The site considered here, on the cytoplasmic chaperone TorD from Enterobacterales, posed a problem of mixed chemistry. Its largely helical surface set nonpolar leucine, isoleucine and valine side chains among lysines, arginines and threonines. A binder had to cover the greasy parts without stranding the polar groups beside them, since burying a charge or hydrogen-bonding group without a partner costs energy. All structures and binding verdicts below came from computation, and none from experiment.

The target sequence was: MGKPMTTELSALKEAIALAGSQSELARRISKLTCTNVKQQQVWNWVNRSQKTPSKHVIAIESVTGVSRSKLRPDLYPS

The starting binder was a nanobody of 124 residues: QVQLVESGGGLVQAGDSLTLSCAASGRTSSIVRLGWFRQHPGKEREFVASIFASVDVTYYADSVKGRFTISRDDVKNMVYLQMNSLKPEDTAVYYCAAFVIISTGRPPEFEEYWGQGTQVTVSS

Predicted starting complex, target first:
């Protein structure tokens, strides 16, 4: 059995589910931030980094409602 | 609902600096993100810089990084674009835009509001 899922990864997956898909989360982030976030980047956050990138924490909170302190408690302690 | 008025545009020489201002009024507490866009003749608007309304998180287009700085004054409901080392390629109509929350559901819903634009012309 692999390692237990962290709370950061769990929060990121919650944000994806609220947006509807990795592609839709990427589209919402891109529209809010005026950047070009692609589905492949979201996939990398889930499968490689296993946490929300610090650059997009506030954007993801804004477009999904998942709090910054759940996404990155190391950066935004509650 | 939200009104945005740009000012500070004009004609300058390459290498000069210029500061654009944007005054926000109306339901300003609902603004999530403010930004600057520009439109070159015959082209679509392109992103320049943005800043969140309540946190110091900024984004810049690659073409302006290191030369342009976005900032805000929350008391005055102003957003600014400091443009340094201007190039003829920066010639455009510059628009202020606000991304406004219109529903606090999960997920939230948003609407974008635009100013009228201000012309910046950089001569060689």
């Amino acid at each position: 059995m692999g390692k237990p899922m962290t709370t950061e990864l769990s929060a990121l997956k919650e944000a994806i589910a609220l947006a509807g898909s990795q592609s839709e989360l990427a589209r919402r982030i891109s529209k809010l931030t005026c950047t070009n976030v692609k589905q492949q980047q979201v996939w990398n956050w889930v499968n490689r980094s296993q946490k929300t990138p610090s650059k997009h924490v506030i954007a993801i909170e804004s477009v999904t409602g998942v709090s910054r302190s759940k996404l990155r408690p190391d950066l935004y302690p509650s | 609902q939200v009104q945005l008025v740009e000012s500070g545009g004009g004609l300058v020489q390459a290498g000069d600096s210029l500061t654009l201002s944007c005054a926000a009024s109306g339901r300003t507490s609902s603004i999530v993100r403010l930004g600057w866009f520009r439109q070159h003749p015959g082209k679509e608007r392109e992103f320049v810089a943005s800043i969140f309304a309540s946190v110091d998180v900024t984004y810049y287009a690659d073409s302006v990084k290191g030369r342009f700085t976005i900032s805000r004054d929350d008391v005055k409901n102003m957003v600014y674009l400091q443009m340094n080392s201007l190039k003829p390629e920066d010639t455009a109509v510059y628009y202020c835009a606000a991304f406004v929350i219109i529903s606090t559901g999960r997920p939230p819903e948003f609407e974008e509001y635009w100013g009228q634009g201000t012309q910046v012309t950089v001569s060689s």

Residues were numbered sequentially along each chain, rather than by an antibody convention. In the starting model, the nanobody's framework residues F37 and F47 lay against target C34, and its CDR1 residue R33 hydrogen-bonded to the backbone of target L32. CDR2 covered the region around target I58, while CDR3 reached toward target R28 and V63. A script chose the edits, all in the binder, and each mutant was compared with the parent sequence, meaning the best design up to that point.

The first mutant was V32P+F110L. V32, in CDR1, had grazed target L32 and S62, and F110, in CDR3, had rested on target V63. With these edits, predicted binding weakened sharply. No reliable bound structure emerged. Proline restricts the backbone and leucine lacks a flat aromatic face, so either could have been responsible.

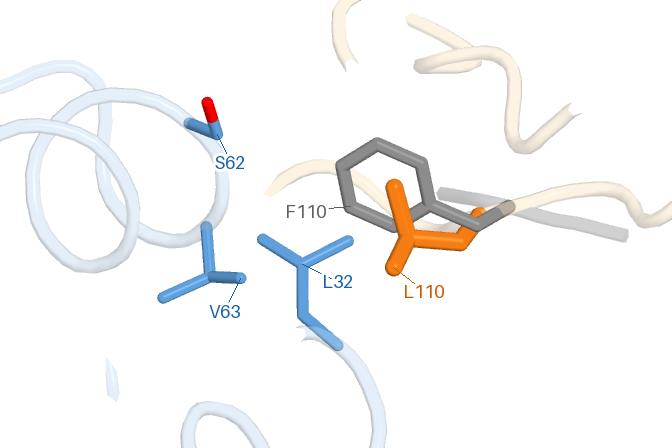
F110L is shown with target L32, S62 and V63, with the old side chain gray, the new one orange and target residues blue, as in all close-ups. Throughout, dashed lines are the polar contacts of just the one model drawn; some don't hold up in repeat predictions, and the text doesn't count them.

Y59G removed a CDR2 side chain that had lain against target T33, T35 and K55 and hydrogen-bonded to the K55 backbone. With Y59G in place, the binder was predicted to fall far short of the parent sequence. The model could not place it confidently, probably because glycine supplies neither the ring nor the hydroxyl.

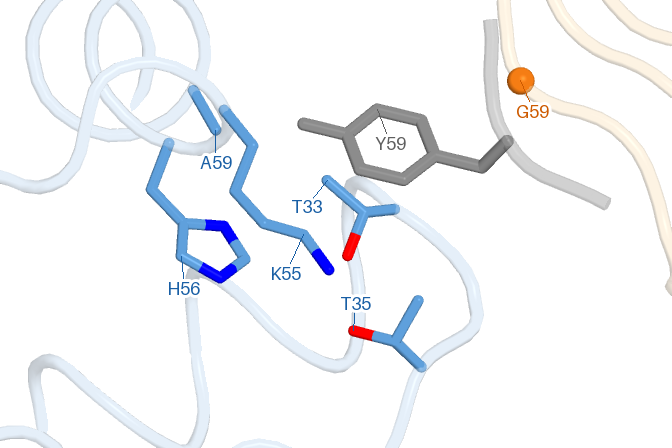
Y59G is shown with target T33, T35, K55, H56 and A59.

F110S replaced the ring covering target V63 with a small polar group. In this model, the edit appeared to leave the binder much worse at binding the target. Its position became uncertain, suggesting that this nonpolar patch needed more cover than serine could give.

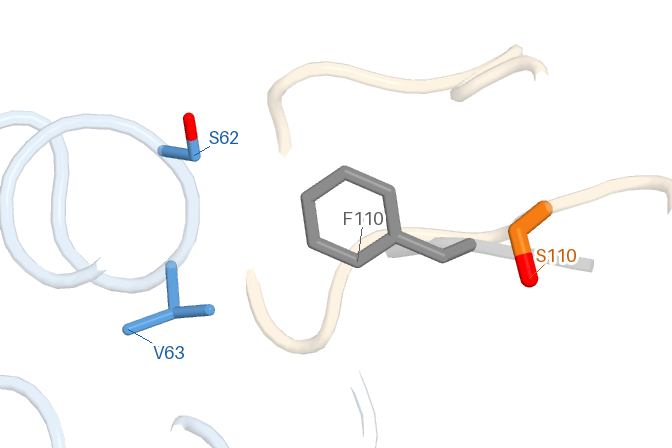
F110S is shown beside target S62 and V63.

In V57T+R106L, the CDR2 valine had only brushed target K55 and I58. The CDR3 arginine had formed a salt bridge with target E14, leaned on L18 and G65, and hydrogen-bonded to the G65 backbone. This variant was predicted to be a far worse binder than the parent sequence, and it had no dependable pose. Leucine cannot make arginine's polar contacts, although the threonine may also have contributed.

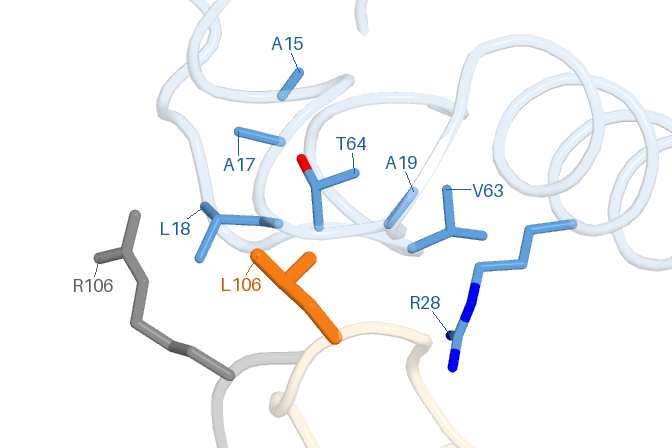
R106L, laid onto the parent's pose, is shown with target A15, A17, L18, A19, R28, V63 and T64.

V57I lengthened the same valine at the margin of target K55 and I58. With V57I, predicted binding held roughly steady, and the parent sequence was retained. The isoleucine now packed against target I58, but this extra contact evidently added little.

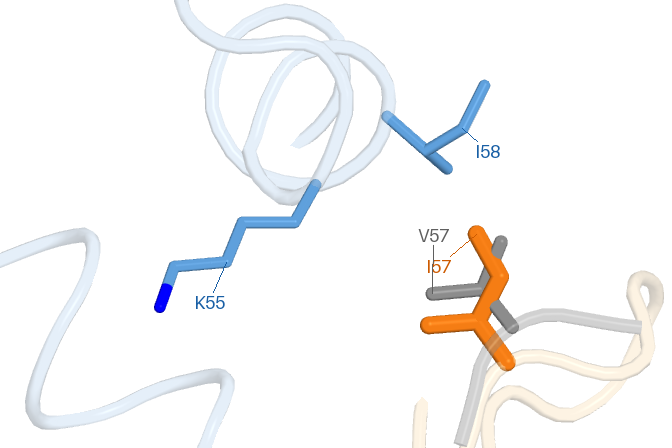
V57I is shown near target K55 and I58.

R33W+R106N replaced two arginines, one bonded to the backbone of target L32 and the other engaged with target E14, L18 and G65. With both edits in place, the binder underperformed the parent sequence in the prediction. No trustworthy complex was obtained. Tryptophan's rigid bulk or asparagine's shorter reach might have been the cause.

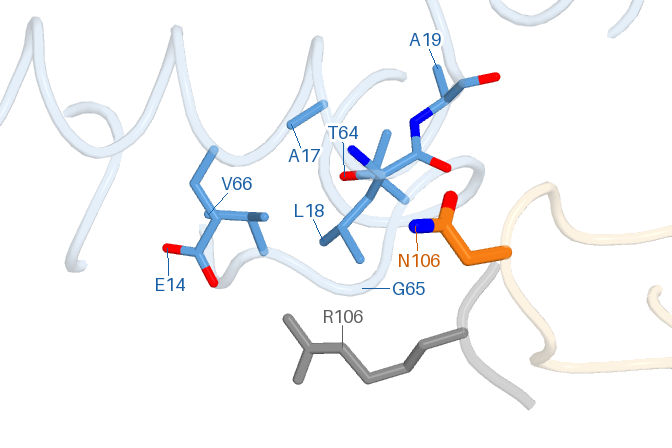
R106N, laid onto the parent's pose, is shown with target E14, A17, L18, A19 and T64 to V66.

V32I+F110R altered the light contact with target L32 and S62 together with the ring on target V63. In this model, the pair appeared to leave the binder much poorer at binding, without a settled pose. A charge beside a valine was a plausible liability, consistent with the serine result, but the isoleucine was not tested separately.

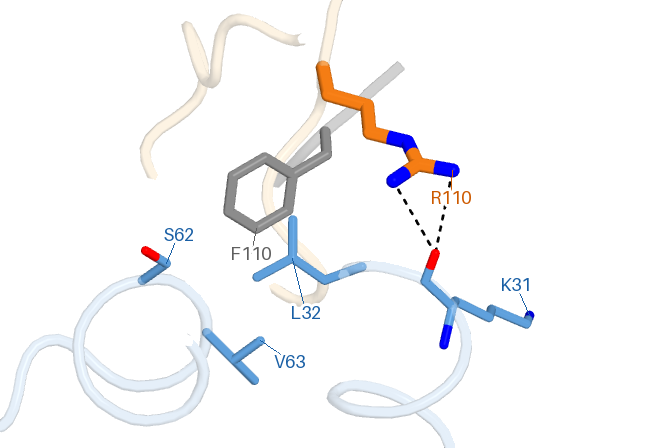
F110R is shown with target K31, L32, S62 and V63.

F52I exchanged a CDR2 ring that had sat against target L32, I58 and A59 for a branched aliphatic group. The variant was computed to be a much worse binder than the parent sequence. It could not be docked with confidence, perhaps because, in this sequence background, the smaller side chain left the patch underfilled.

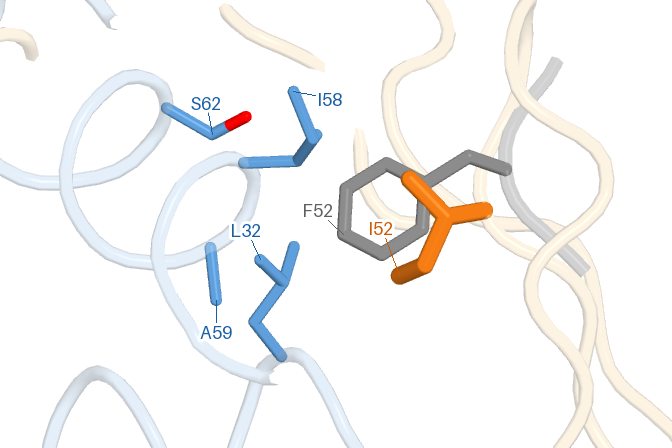
F52I is shown among target L32, I58, A59 and S62.

F99M changed a CDR3 residue that had packed against target K31 and L32. With F99M, predicted binding improved, and the mutant became the parent sequence. Methionine kept both contacts, and binder P108 gained one with target V63. A flexible nonpolar chain may have let the loop settle more closely than the rigid ring had allowed.

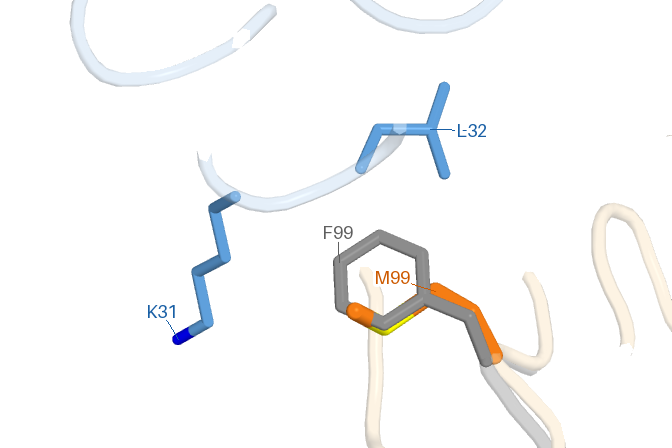
F99M is shown against target K31 and L32.

V55Y+R106E came next. V55, in CDR2, had rested on target I58, while R106 now only skimmed target L18, T64, G65 and V66. With these edits in place, the binder was expected to underperform the parent sequence badly. No credible pose was found. Tyrosine may have crowded target I58, or glutamate may have been repelled by target E14.

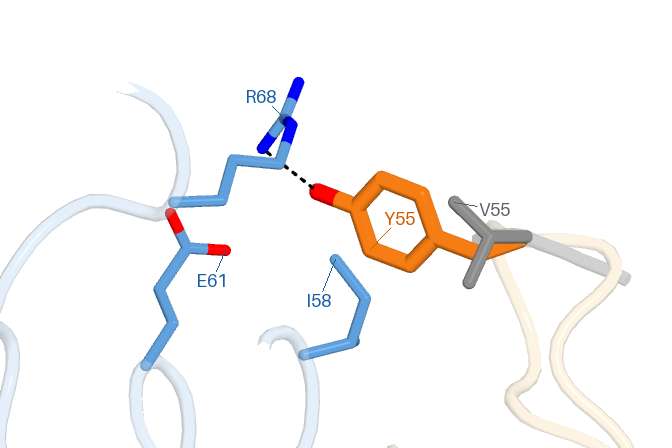
V55Y is shown with target I58, E61 and R68.

S50D+R106K changed a CDR2 serine hydrogen-bonded to the backbone of target T33, along with that lightly engaged arginine. In this model, the edits appeared to leave the binder far less able to bind, and its placement was unresolved. Lysine preserved the positive charge, so suspicion fell on burying aspartate near the target backbone, although neither edit was isolated.

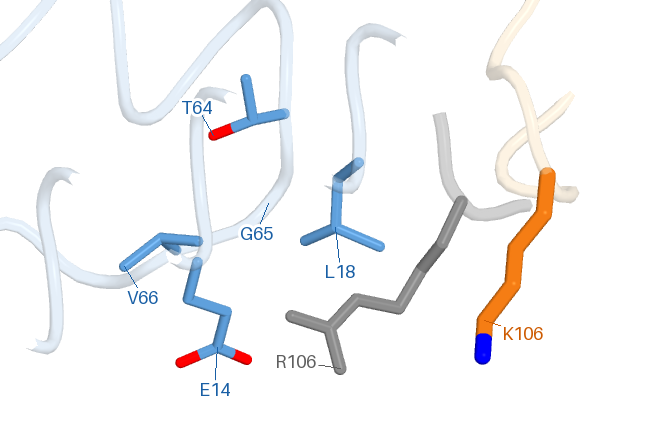
R106K, laid onto the parent's pose, is shown with target E14, L18 and T64 to V66.

F52W+Y59F altered two CDR2 rings. F52 had covered target L32, I58 and A59, while Y59 had touched target T33, T35 and H56 and bonded to the K55 backbone. The variant was predicted to be a far poorer binder than the parent sequence, with no convincing pose. The larger indole, the missing hydroxyl or both could have accounted for this.

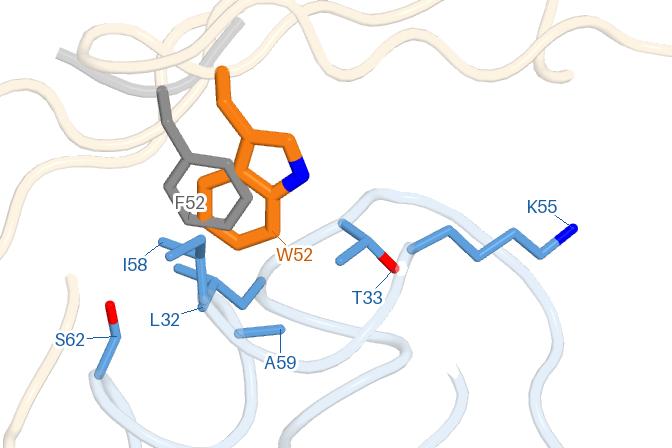
F52W is shown with target L32, T33, K55, I58, A59 and S62.

F52I+G105A combined replacement of the ring on target L32, I58 and A59 with an edit to a CDR3 glycine that had no steady target contact. With this pair, modelled binding improved, and the mutant became the parent sequence. I52 packed against target L32 and I58, binder V57 gained contact with target I58, and A105 still made no lasting contact. The contacts did not explain the reversal from F52I alone. Alanine may have stiffened CDR3, but F99M was also present by then and could have changed how isoleucine was accommodated.

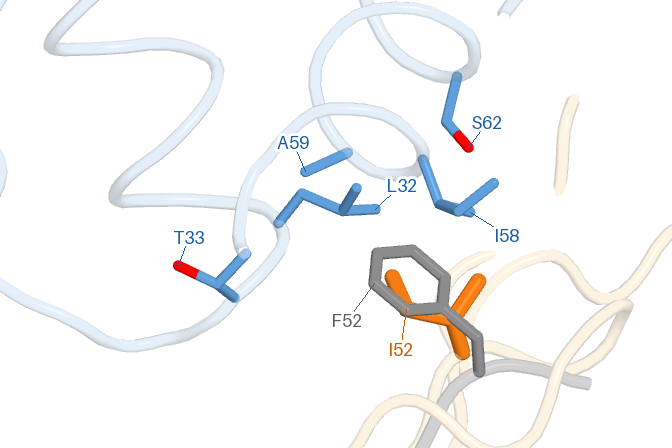
F52I is shown with target L32, T33, I58, A59 and S62.

In V32F+P108T, the valine had barely reached target L32. The CDR3 proline had lain on target V63 and T64 and made a backbone hydrogen bond to target R28. With both edits in place, the binder fell far below the parent sequence in predicted binding. F32 packed against target L32, I58 and S62, T108 bonded to the target S62 backbone, and binder F110 reached target L32. However, binder R33 lost a bond to the target K31 backbone, and binder I52 and V57 lost contact with target L32 and I58, respectively. The new contacts seemed to have displaced more useful ones.

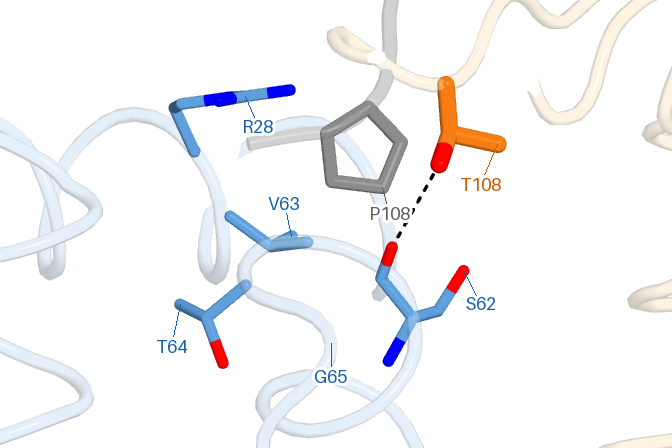
P108T is shown with target R28 and S62 to G65.

S54Y enlarged a CDR2 serine at the fringe of target I58 and R68. In this model, it appeared to leave the binder worse at binding the target. The tyrosine found no steady partner, so its bulk presumably bought nothing, though the contacts did not fully explain the decline.

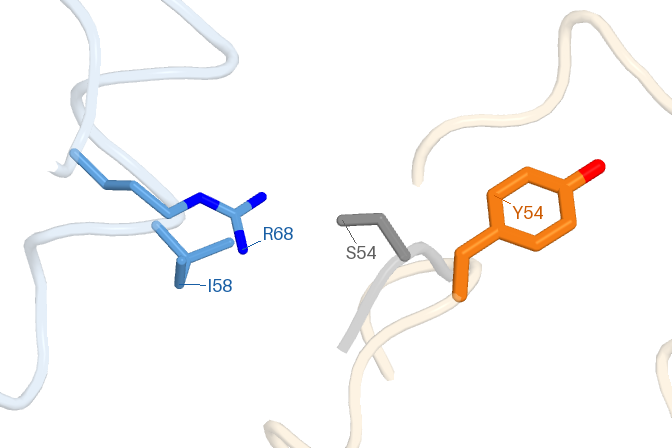
S54Y is shown near target I58 and R68.

S50L+R106N replaced the serine bonded to the target T33 backbone and the arginine that, in this parent, formed a salt bridge with target E14 and leaned on L18. The variant was predicted to be a better binder than the parent sequence and took its place. L50 packed against target T33 and C34, and N106 hydrogen-bonded to target R28 and the L18 backbone. Meanwhile, binder I52, V57 and M99 lost contact with target L32, I58 and K31, respectively. Added nonpolar burial and a neutral amide able to pair with arginine may have outweighed these losses. Neither edit could be credited alone, especially as R106N had fared worse alongside R33W.

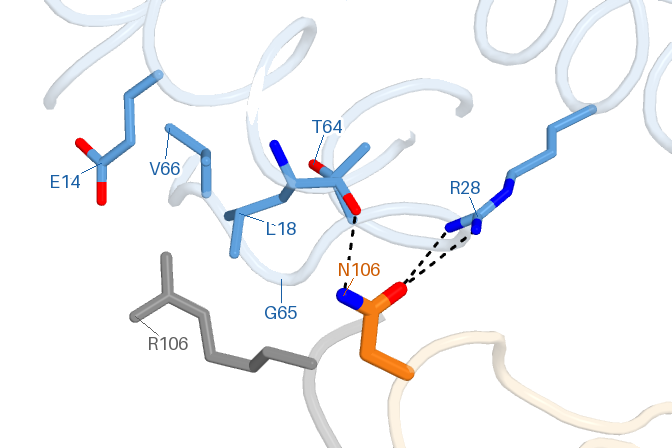
R106N is shown with target E14, L18, R28 and T64 to V66.

I52Y+V57L enlarged two CDR2 residues, the isoleucine resting on target I58 and the valine just reaching target K55, I58 and Y76. With these edits, computed binding weakened greatly. The complex could not be modelled reliably, possibly because two larger side chains competed for the space around target I58.

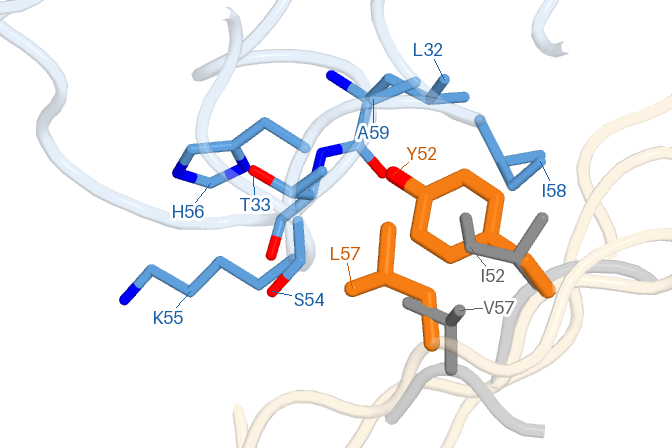
I52Y+V57L, laid onto the parent's pose, is shown with target L32, T33, S54 to H56, I58 and A59.

I52V+Y59L shortened the residue on target I58 and replaced the tyrosine, which had packed against target T33, T35 and H56 and hydrogen-bonded to H56 and the K55 backbone. With both in place, the binder was predicted to trail the parent sequence by a wide margin, and no firm pose was reached. Loss of the tyrosine was a likely cause, given Y59G, although valine may also have loosened the packing.

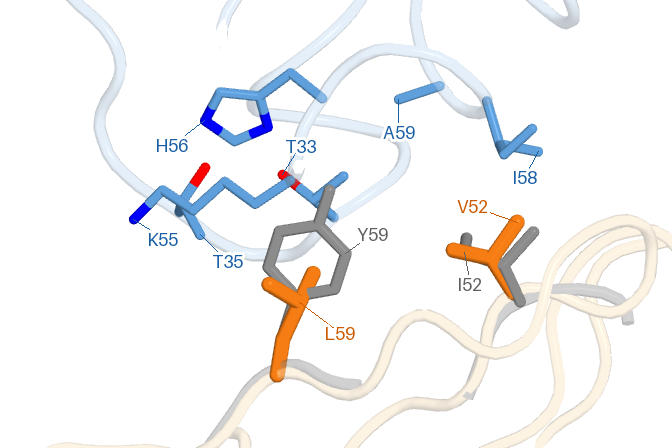
I52V+Y59L, laid onto the parent's pose, is shown with target T33, T35, K55, H56, I58 and A59.

In V55I+P107V, the valine had packed on target I58 and the CDR3 proline had grazed target R28. In this model, the pair appeared to leave the binder a poorer partner for the target. I55 kept its contact and V107 packed against target L18 and R28. Binder I52 and V57 regained target L32 and I58, respectively, and binder P108 regained its backbone bond to target R28. Yet N106 lost its hydrogen bonds to target L18 and R28, which the added packing apparently did not repay.

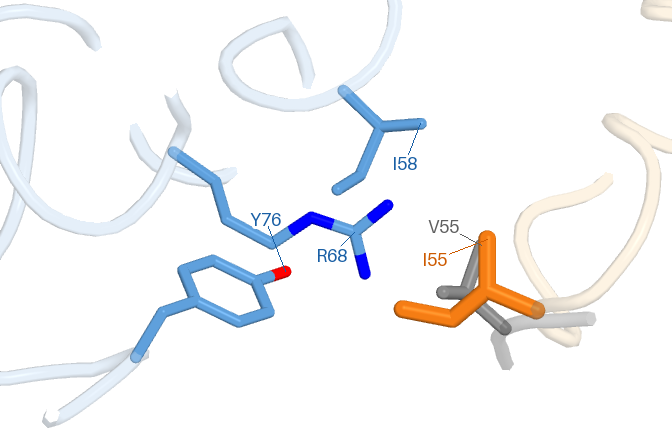
V55I is shown with target I58, R68 and Y76.

The best design overall therefore carried S50L+F52I+F99M+G105A+R106N. It was predicted to bind far better than the starting nanobody, through a confidently modelled interface.

Its sequence was: QVQLVESGGGLVQAGDSLTLSCAASGRTSSIVRLGWFRQHPGKEREFVALIIASVDVTYYADSVKGRFTISRDDVKNMVYLQMNSLKPEDTAVYYCAAMVIISTANPPEFEEYWGQGTQVTVSS

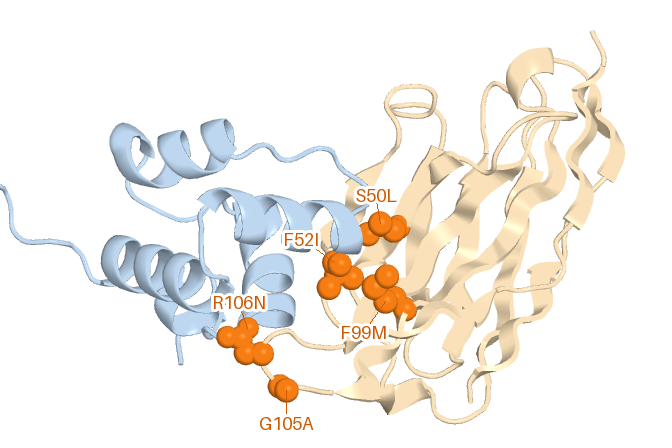
The whole final complex is shown with the target pale blue, the binder pale orange and side chains that differ from the start as orange spheres.

Taken together, the predictions favored nonpolar cover of moderate size, flanked by hydrogen bonds. Binder F37, F47 and L50 gathered around target C34, I52 and V55 covered target I58, and P108 lay on target V63. The polar anchors were binder R33 at the target L32 backbone, N106 at target L18 and R28, and Y59, whose ring and hydroxyl suited the stretch formed by target T33, T35, K55 and H56. Methionine was preferred to phenylalanine at binder position 99, and every mutant that replaced F110 scored far worse, although neither residue was a prominent contact in the final model.

The predictions argued against replacing Y59 or F110 and against adding aromatic bulk at binder position 54. With less certainty, because the edits came in pairs, they also disfavored large rings at positions 32, 33 and 55, tryptophan or tyrosine at 52, acidic residues at 50 and 106, and loss of the CDR3 prolines. I52 and N106 were favored only in the company of other edits, and extra packing was no guarantee of better predicted binding, particularly where it came at the expense of existing hydrogen bonds.